Interviewer: The target is a DUF3717 domain-containing protein from Pseudomonadota.

Target sequence: MNETVYSIEKIERAVNYWRGVEGPHDGVSLGETASRLANVYGNMIFTHEAVIAARDLDQALIGKIELAIKQQSLPLL

Starting binder: DDDDDLDEEVIDLLRAIMRSGASQGIDVSKDEFREAFEEVLRRLGIDMSDEEAEELVEEIWEEVKAAQ

Predicted starting complex, target first:
């Protein structure tokens, strides 16, 4: 059984990506995806976890993390 | 005496990060809470004066404790 994990650095990058994409709008300063990832990130900080298993995350949130990592890691050509 | 406004988005981000322990039932000391706050500022590259950082972390701590 393959198990995907995300380092705290990947979660951190995903937080920053979605903060930028969702930005303040509609009277909301922090978007929903960024907020959910911020909760994950904070939990990892408080529990001193360097990684989190994908199985512990909602499927929709996994997709958001993967997109953020790919978009921030693309080389400029 | 106040700096220009901190971005409300940044403040809300820090609140979301710091409140996550309370929502998960994690029991953290105030010292651990402050240490985590400083680590988050460092990791995210948030530039905040020492005075503002102390005021904000105290405010969030009180909010977290009041919600428990």
């Amino acid at each position: 059984m393959n198990e995907t994990v995300y380092s705290i650095e990947k979660i951190e990058r995903a937080v920053n990506y979605w903060r930028g994409v969702e930005g303040p709008h509609d009277g909301v300063s922090l978007g929903e995806t960024a907020s959910r990832l911020a909760n994950v990130y904070g939990n990892m900080i408080f529990t001193h976890e360097a990684v989190i298993a994908a199985r512990d995350l909602d499927q929709a949130l996994i997709g958001k993390i993967e997109l953020a990592i790919k978009q921030q890691s693309l080389p400029l050509l | 005496d106040d700096d220009d406004d901190l971005d409300e988005e940044v403040i809300d981000l820090l609140r979301a990060i710091m409140r996550s322990g309370a929502s998960q039932g994690i029991d953290v000391s105030k010292d651990e809470f402050r240490e985590a706050f400083e680590e988050v500022l460092r990791r995210l590259g948030i530039d905040m004066s020492d005075e503002e950082a102390e005021e904000l972390v105290e405010e969030i701590w009180e909010e977290v404790k009041a919600a428990q």

All structures and effects on binding here are computed predictions, not measurements.

In the first trial, is the binder with Asp12Trp+Ile17Phe+Gln24Leu+Leu44Gly predicted to bind more strongly?

Designer: No, it appears to bind far more weakly, so the starting design remains the template. Gly44 gives up leucine's contacts with target Glu12 and Tyr41, while Phe17 reaches target Val15 but leaves Gly42. Both may contribute, though the mutations' effects cannot be separated.

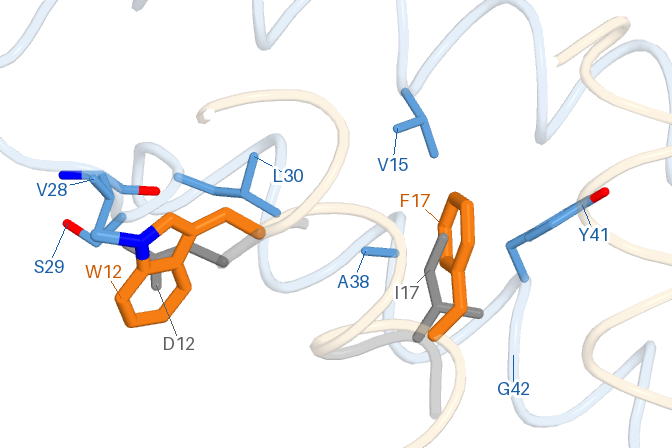
Ile17Phe and Asp12Trp near target Val28, Ser29 and Tyr41, with old side chains gray, new ones orange and target residues blue. These views use one predicted model apiece and draw its polar contacts as dashes; some don't hold up in repeat predictions, and the text doesn't count them.

Interviewer: Does Asp12Glu+Gln24Asn+Arg43Gln+Leu44Phe improve, impair or maintain binding?

Designer: It likely maintains it, and the template stays. Gln43 loses arginine's salt bridges to target Glu9 and Glu12. Possibly in compensation, Phe44 extends to target Val15 and Asn16, and Asn24 hydrogen-bonds to target Asn43.

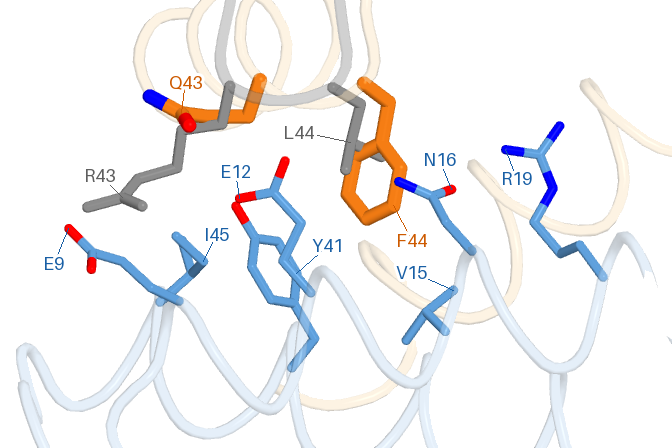
Leu44Phe and Arg43Gln near target Glu9, Glu12, Val15 and Tyr41.

Interviewer: With Glu9Val+Ser20Asn+Gln24Lys+Leu44Ser, would binding get stronger?

Designer: No, it is predicted to weaken. Val9 cannot keep the salt bridge to target Arg19, and the small, polar Ser44 loses target Tyr41.

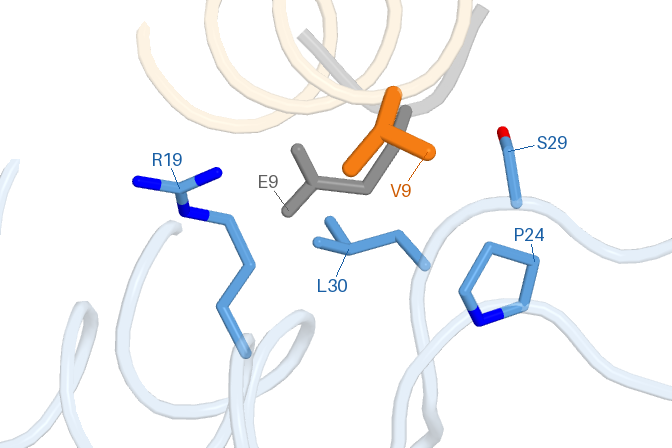
Glu9Val near target Arg19 and Pro24.

Interviewer: Does Leu6Val+Glu9Gln+Ser20Ala+Gly21Pro leave binding better or worse?

Designer: Better, by prediction, and this becomes the template. Gln9 trades the salt bridge for hydrogen bonds to target Arg19 and the backbone of Arg19 and Ser29. Ala20 nestles against target Asn39, Gly42 and Asn43, and Pro21 rests on target Phe46, which glycine only grazed. Val6 makes no lasting contact.

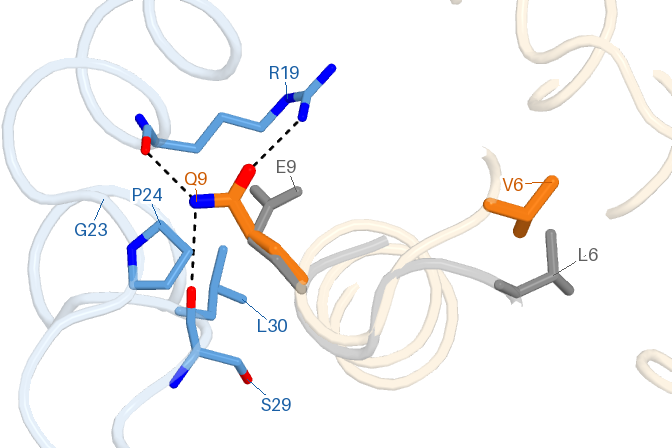
Glu9Gln and Leu6Val, shown with target Arg19, Ser29 and Leu30.

Interviewer: Does Gln9Lys+Ala20Gly+Pro21Lys+Val40Leu impair binding?

Designer: Yes, predicted binding falls sharply. Lys9 loses glutamine's hydrogen bonds and brings a positive charge beside target Arg19, probably an unfavorable pairing. Gly20 surrenders most of alanine's packing.

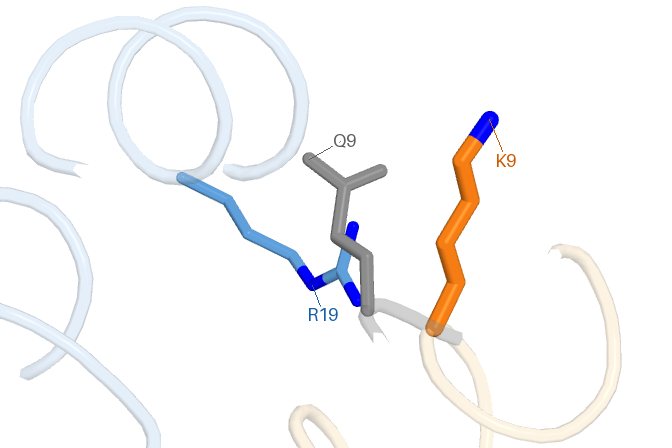
Gln9Lys beside target Arg19, with the old binder laid onto the new pose.

Interviewer: Is Gln9Ser+Asp12Gly+Ala16Trp+Arg43Ile predicted to bind more strongly?

Designer: No, it appears far weaker. Ser9 still hydrogen-bonds to target Arg19 but no longer reaches Ser29 or Leu30. Gly12 loses the hydrogen bond to target Ser29, and Ile43 the salt bridge to target Glu12.

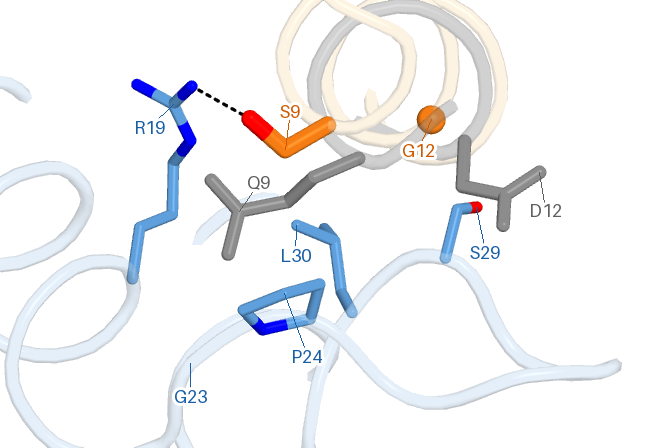
Gln9Ser and Asp12Gly near target Arg19, Ser29 and Leu30.

Interviewer: What is your estimate for Asp4Gly+Gln9Glu+Ala16Val+Ile26Arg?

Designer: It likely improves binding, and becomes the template. Val16 sits against target Leu30, Ser35, Ala38 and Asn39, which alanine only brushed, so it may fill spare room. Glu9 restores the salt bridge to target Arg19 in place of glutamine's hydrogen bonds. Arg26 skims target Asn43 and Thr47, and Gly4 has no stable contact.

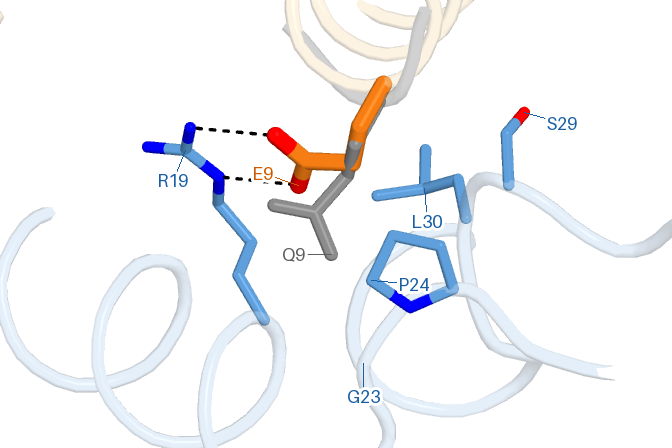
Gln9Glu near target Arg19, Pro24 and Ser29.

Interviewer: Would Glu8His+Val28Ile+Ala36Leu+Glu39Arg strengthen binding?

Designer: No, it is expected to weaken. Leu36 adds contact with target Ile45, but binder Met18 and Phe33 lose target Phe46. Extra bulk around that ring may displace its existing partners.

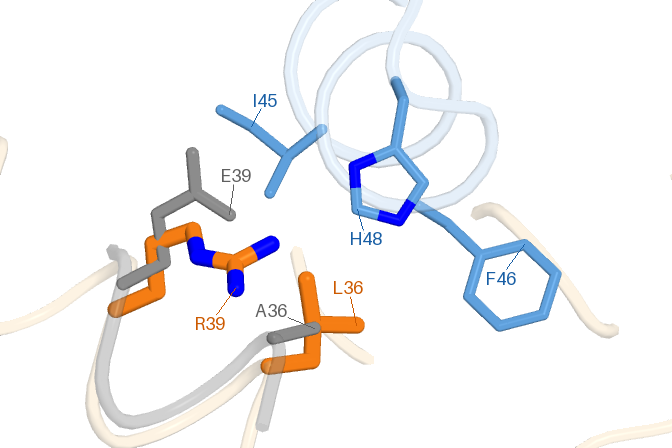
Ala36Leu and Glu39Arg near target Ile45 and Phe46.

Interviewer: Is Asp12Tyr+Pro21Leu+Gln24Glu+Arg26Asp better or worse than the template?

Designer: Far worse, as modelled. Leu21 reaches beyond target Phe46 to Gly42 and Ile45, while binder Ile17 loses target Gly42 and binder Met18 loses target Phe46, suggesting crowding. Tyr12 also drops the hydrogen bond to target Ser29.

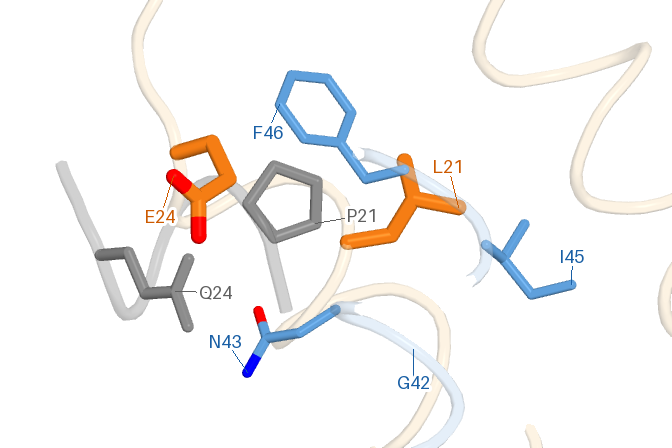
Pro21Leu and Gln24Glu near target Gly42, Asn43 and Phe46, with the old binder laid onto the new pose.

Interviewer: Does Asp12Gln+Glu32Ala+Phe33Leu+Leu44His impair binding?

Designer: Yes, in the prediction it does. Gln12 touches target Val28 instead of hydrogen-bonding to Ser29. His44 exchanges nonpolar contact with target Tyr41 for a hydrogen bond, which may not repay the cost of shedding water.

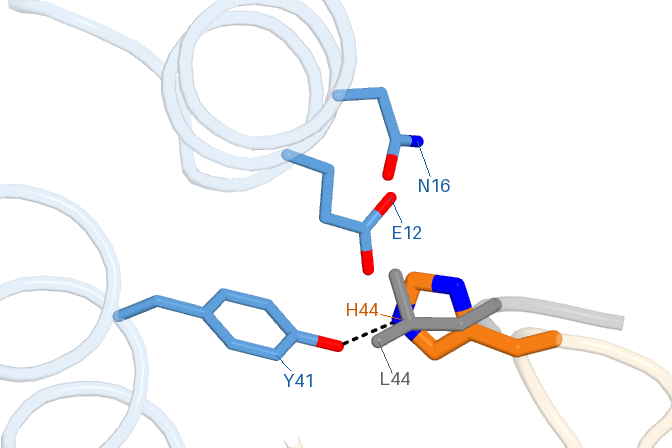
Leu44His near target Glu12, Asn16 and Tyr41.

Interviewer: Is Val16Trp+Ala20Thr+Arg26Tyr+Val40Phe predicted to bind more strongly?

Designer: No, it appears much weaker. Trp16 and Tyr26 gain hydrogen bonds, but Trp16 lacks valine's contact with target Ala38, and binder Glu9 loses its salt bridge to target Arg19. The larger side chains may keep the binder from seating closely.

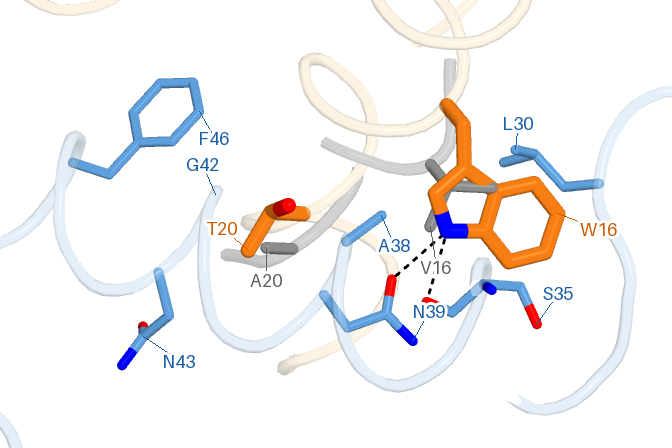
Val16Trp and Ala20Thr near target Ser35, Ala38, Asn39 and Gly42.

Interviewer: How would you expect Leu13Lys+Phe33His+Ala36Met+Glu39Ser to affect binding?

Designer: It likely impairs it severely. Where leucine lay against target Arg19, Lys13 places a like charge, and repulsion may outweigh its new hydrogen bond to target Asn16. Binder His33 and Met18 also come away from target Phe46.

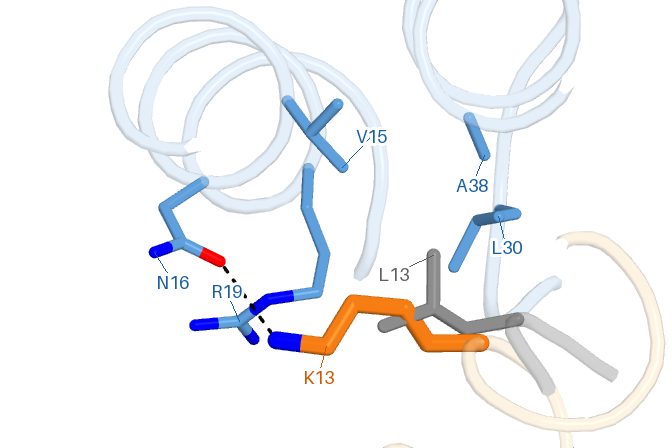
Leu13Lys near target Asn16, Arg19 and Leu30.

Interviewer: If the binder carried Glu9Met+Val16Arg+Ile17Thr+Val40Trp, would binding get stronger?

Designer: No, it is predicted to weaken greatly. The binder cannot be placed reliably, so no new contacts explain this. Chemically, Met9 cannot form a salt bridge with target Arg19, and Arg16 may be too long for valine's niche.

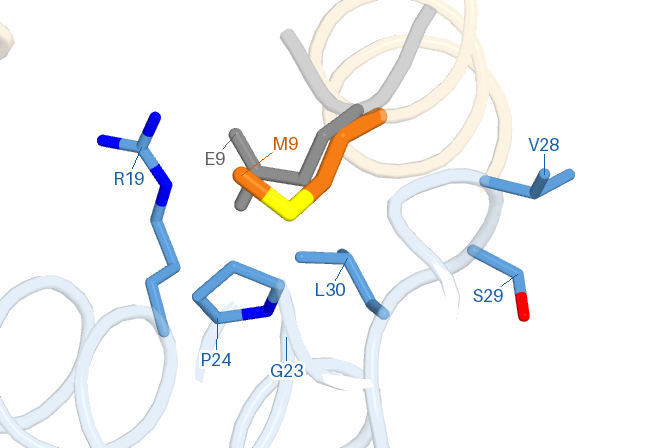
Glu9Met, shown with target Arg19, Pro24 and Ser29.

Interviewer: Does Ile17His+Val28Ala+Ala36Asp+Glu39Ile bind better or worse?

Designer: Far worse in the prediction, and in a different pose. His17 leaves isoleucine's site on target Ala38, Tyr41 and Gly42 for Asn43 and Phe46. Ala28 loses target Phe46, and Asp36 puts a charge against that ring, probably a poor match despite a hydrogen bond to target His48.

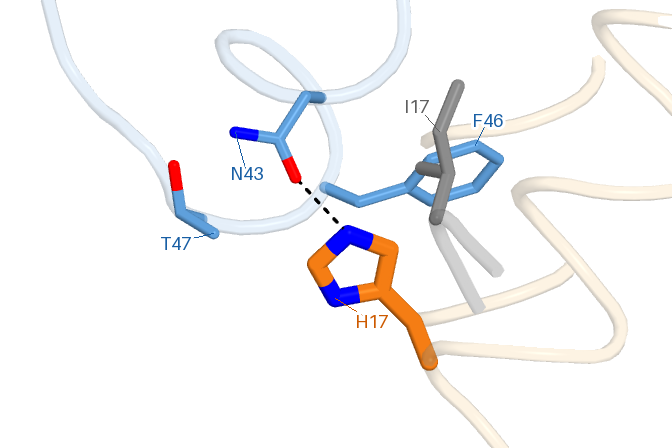
Ile17His near target Asn43 and Phe46, with the old binder laid onto the new pose.

Interviewer: Does Glu8Lys+Ala20Gly+Gln24Glu+Arg26Ala impair binding?

Designer: Yes, the computed loss is large. Lys8 gains a hydrogen bond to target Ser29, but Gly20 loses target Gly42 and Asn43, and binder Ser23 no longer bonds to target Asn39. Glycine may also destabilize the binder's first helix.

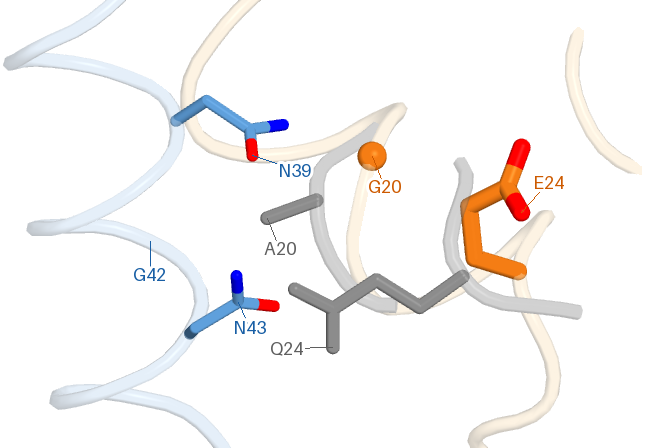
Ala20Gly and Gln24Glu near target Asn39, Gly42 and Asn43.

Interviewer: Is Val16Leu+Ile17Lys+Glu32Gln+Glu39Asp predicted to bind more strongly?

Designer: No, it appears far weaker, with no dependable pose from which to read contacts. One possible cause is that Lys17 brings a charge where isoleucine covers target Ala38, Tyr41 and Gly42.

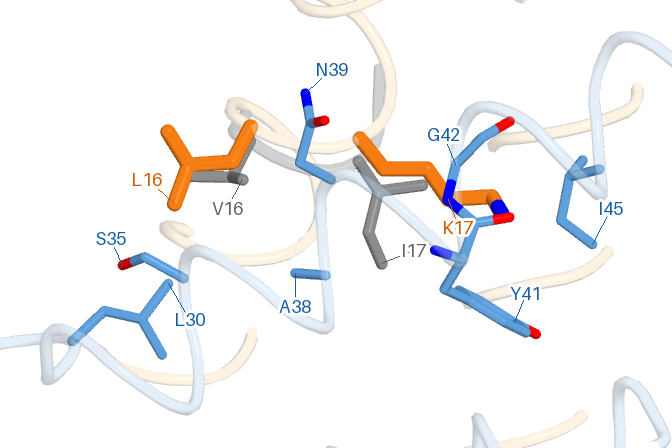
Ile17Lys and Val16Leu near target Leu30, Ala38 and Tyr41, with the variant laid onto the earlier design's pose.

Interviewer: Does Asp12Trp+Ile17Leu+Pro21Val+Ala36Trp improve, impair or maintain binding?

Designer: It likely impairs it greatly. Leu17 keeps target Ala38 and Tyr41 but misses Gly42, and binder Ala20 loses target Gly42 and Asn43. Trp36, lying on target Ile45 and Phe46, may wedge the surfaces apart.

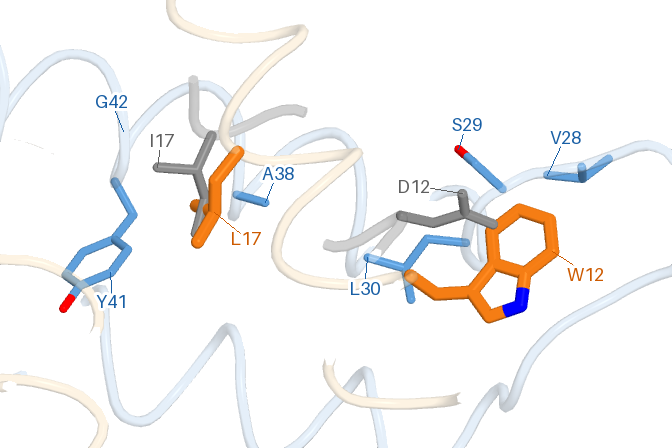
Ile17Leu and Asp12Trp near target Ser29, Ala38, Tyr41 and Gly42.

Interviewer: Would Leu13Ile+Glu32Met+Glu39Leu+Arg43Asn make binding stronger?

Designer: No, modelled binding weakens. Ile13 adds contacts with target Val15 and Ala38, but Asn43 trades the salt bridges to target Glu9 and Glu12 for a hydrogen bond to Tyr41, plausibly a net loss.

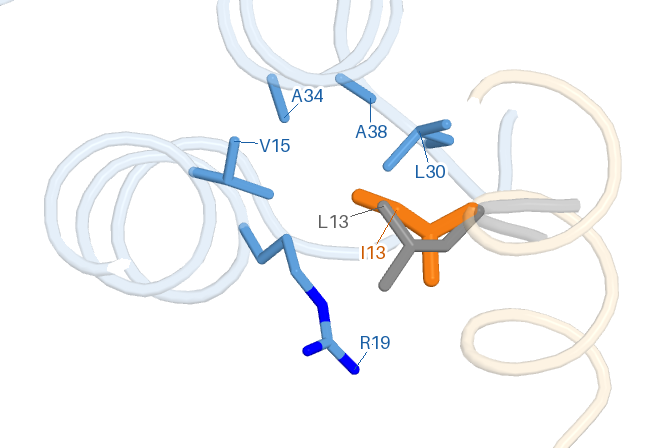
Leu13Ile near target Val15, Arg19, Leu30 and Ala38.

Interviewer: Does Glu8Asp+Glu9Asp+Gln24Arg+Val40Phe leave binding better or worse?

Designer: Worse, by prediction. The shorter Asp9 keeps the salt bridge to target Arg19 but loses Pro24 and Ser29. Binder Arg24 and Phe40 both gain contacts, so the explanation is only partial.

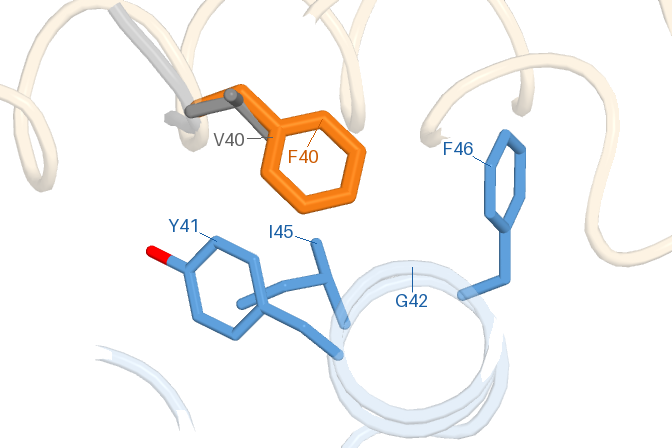
Val40Phe near target Tyr41, Gly42 and Ile45.

Interviewer: Which design is best overall?

Designer: The template carrying Asp4Gly+Leu6Val+Ala16Val+Ser20Ala+Gly21Pro+Ile26Arg, with position 9 back at glutamate. It is predicted to bind better than the start, through a confidently modelled interface.

Its sequence: DDDGDVDEEVIDLLRVIMRAPASQGRDVSKDEFREAFEEVLRRLGIDMSDEEAEELVEEIWEEVKAAQ

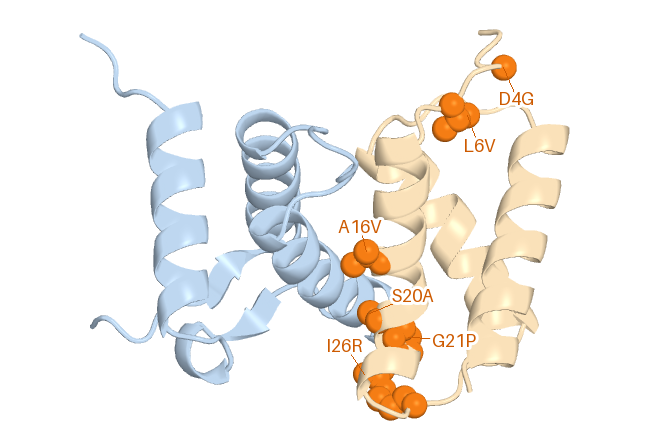
The final complex, with the target pale blue, the binder pale orange and side chains that differ from the start as orange spheres.

Interviewer: What does this target want from a binder?

Designer: The predictions favor compact nonpolar side chains along the target helix from Ser35 to Phe46, though each preference is inferred from mutations made in groups. The binder's first helix supplies Val16, Ile17, Ala20 and Pro21. Every variant that replaces Ile17, goes larger than valine at 16 or puts glycine at 20 fares far worse.

Target Phe46 is surrounded by binder Met18, Pro21, Val28, Phe33 and Ala36, while binder Val40 and Leu44 cover target Tyr41. The predictions favor keeping these nonpolar, with 36 small, 40 no larger than valine, and leucine or possibly phenylalanine at 44.

Among polar contacts, they favor glutamate or glutamine at binder position 9, long enough to reach both target Arg19 and the nearby loop, and Asp12 bonded to target Ser29. Binder Arg43 pairs with target Glu9 and Glu12, although one variant loses it and stays comparable. Avoid lysine at binder positions 9 and 13, beside target Arg19, where Leu13 provides an uncharged partner. Also avoid bulky side chains that gain contacts of their own while their neighbors lose theirs.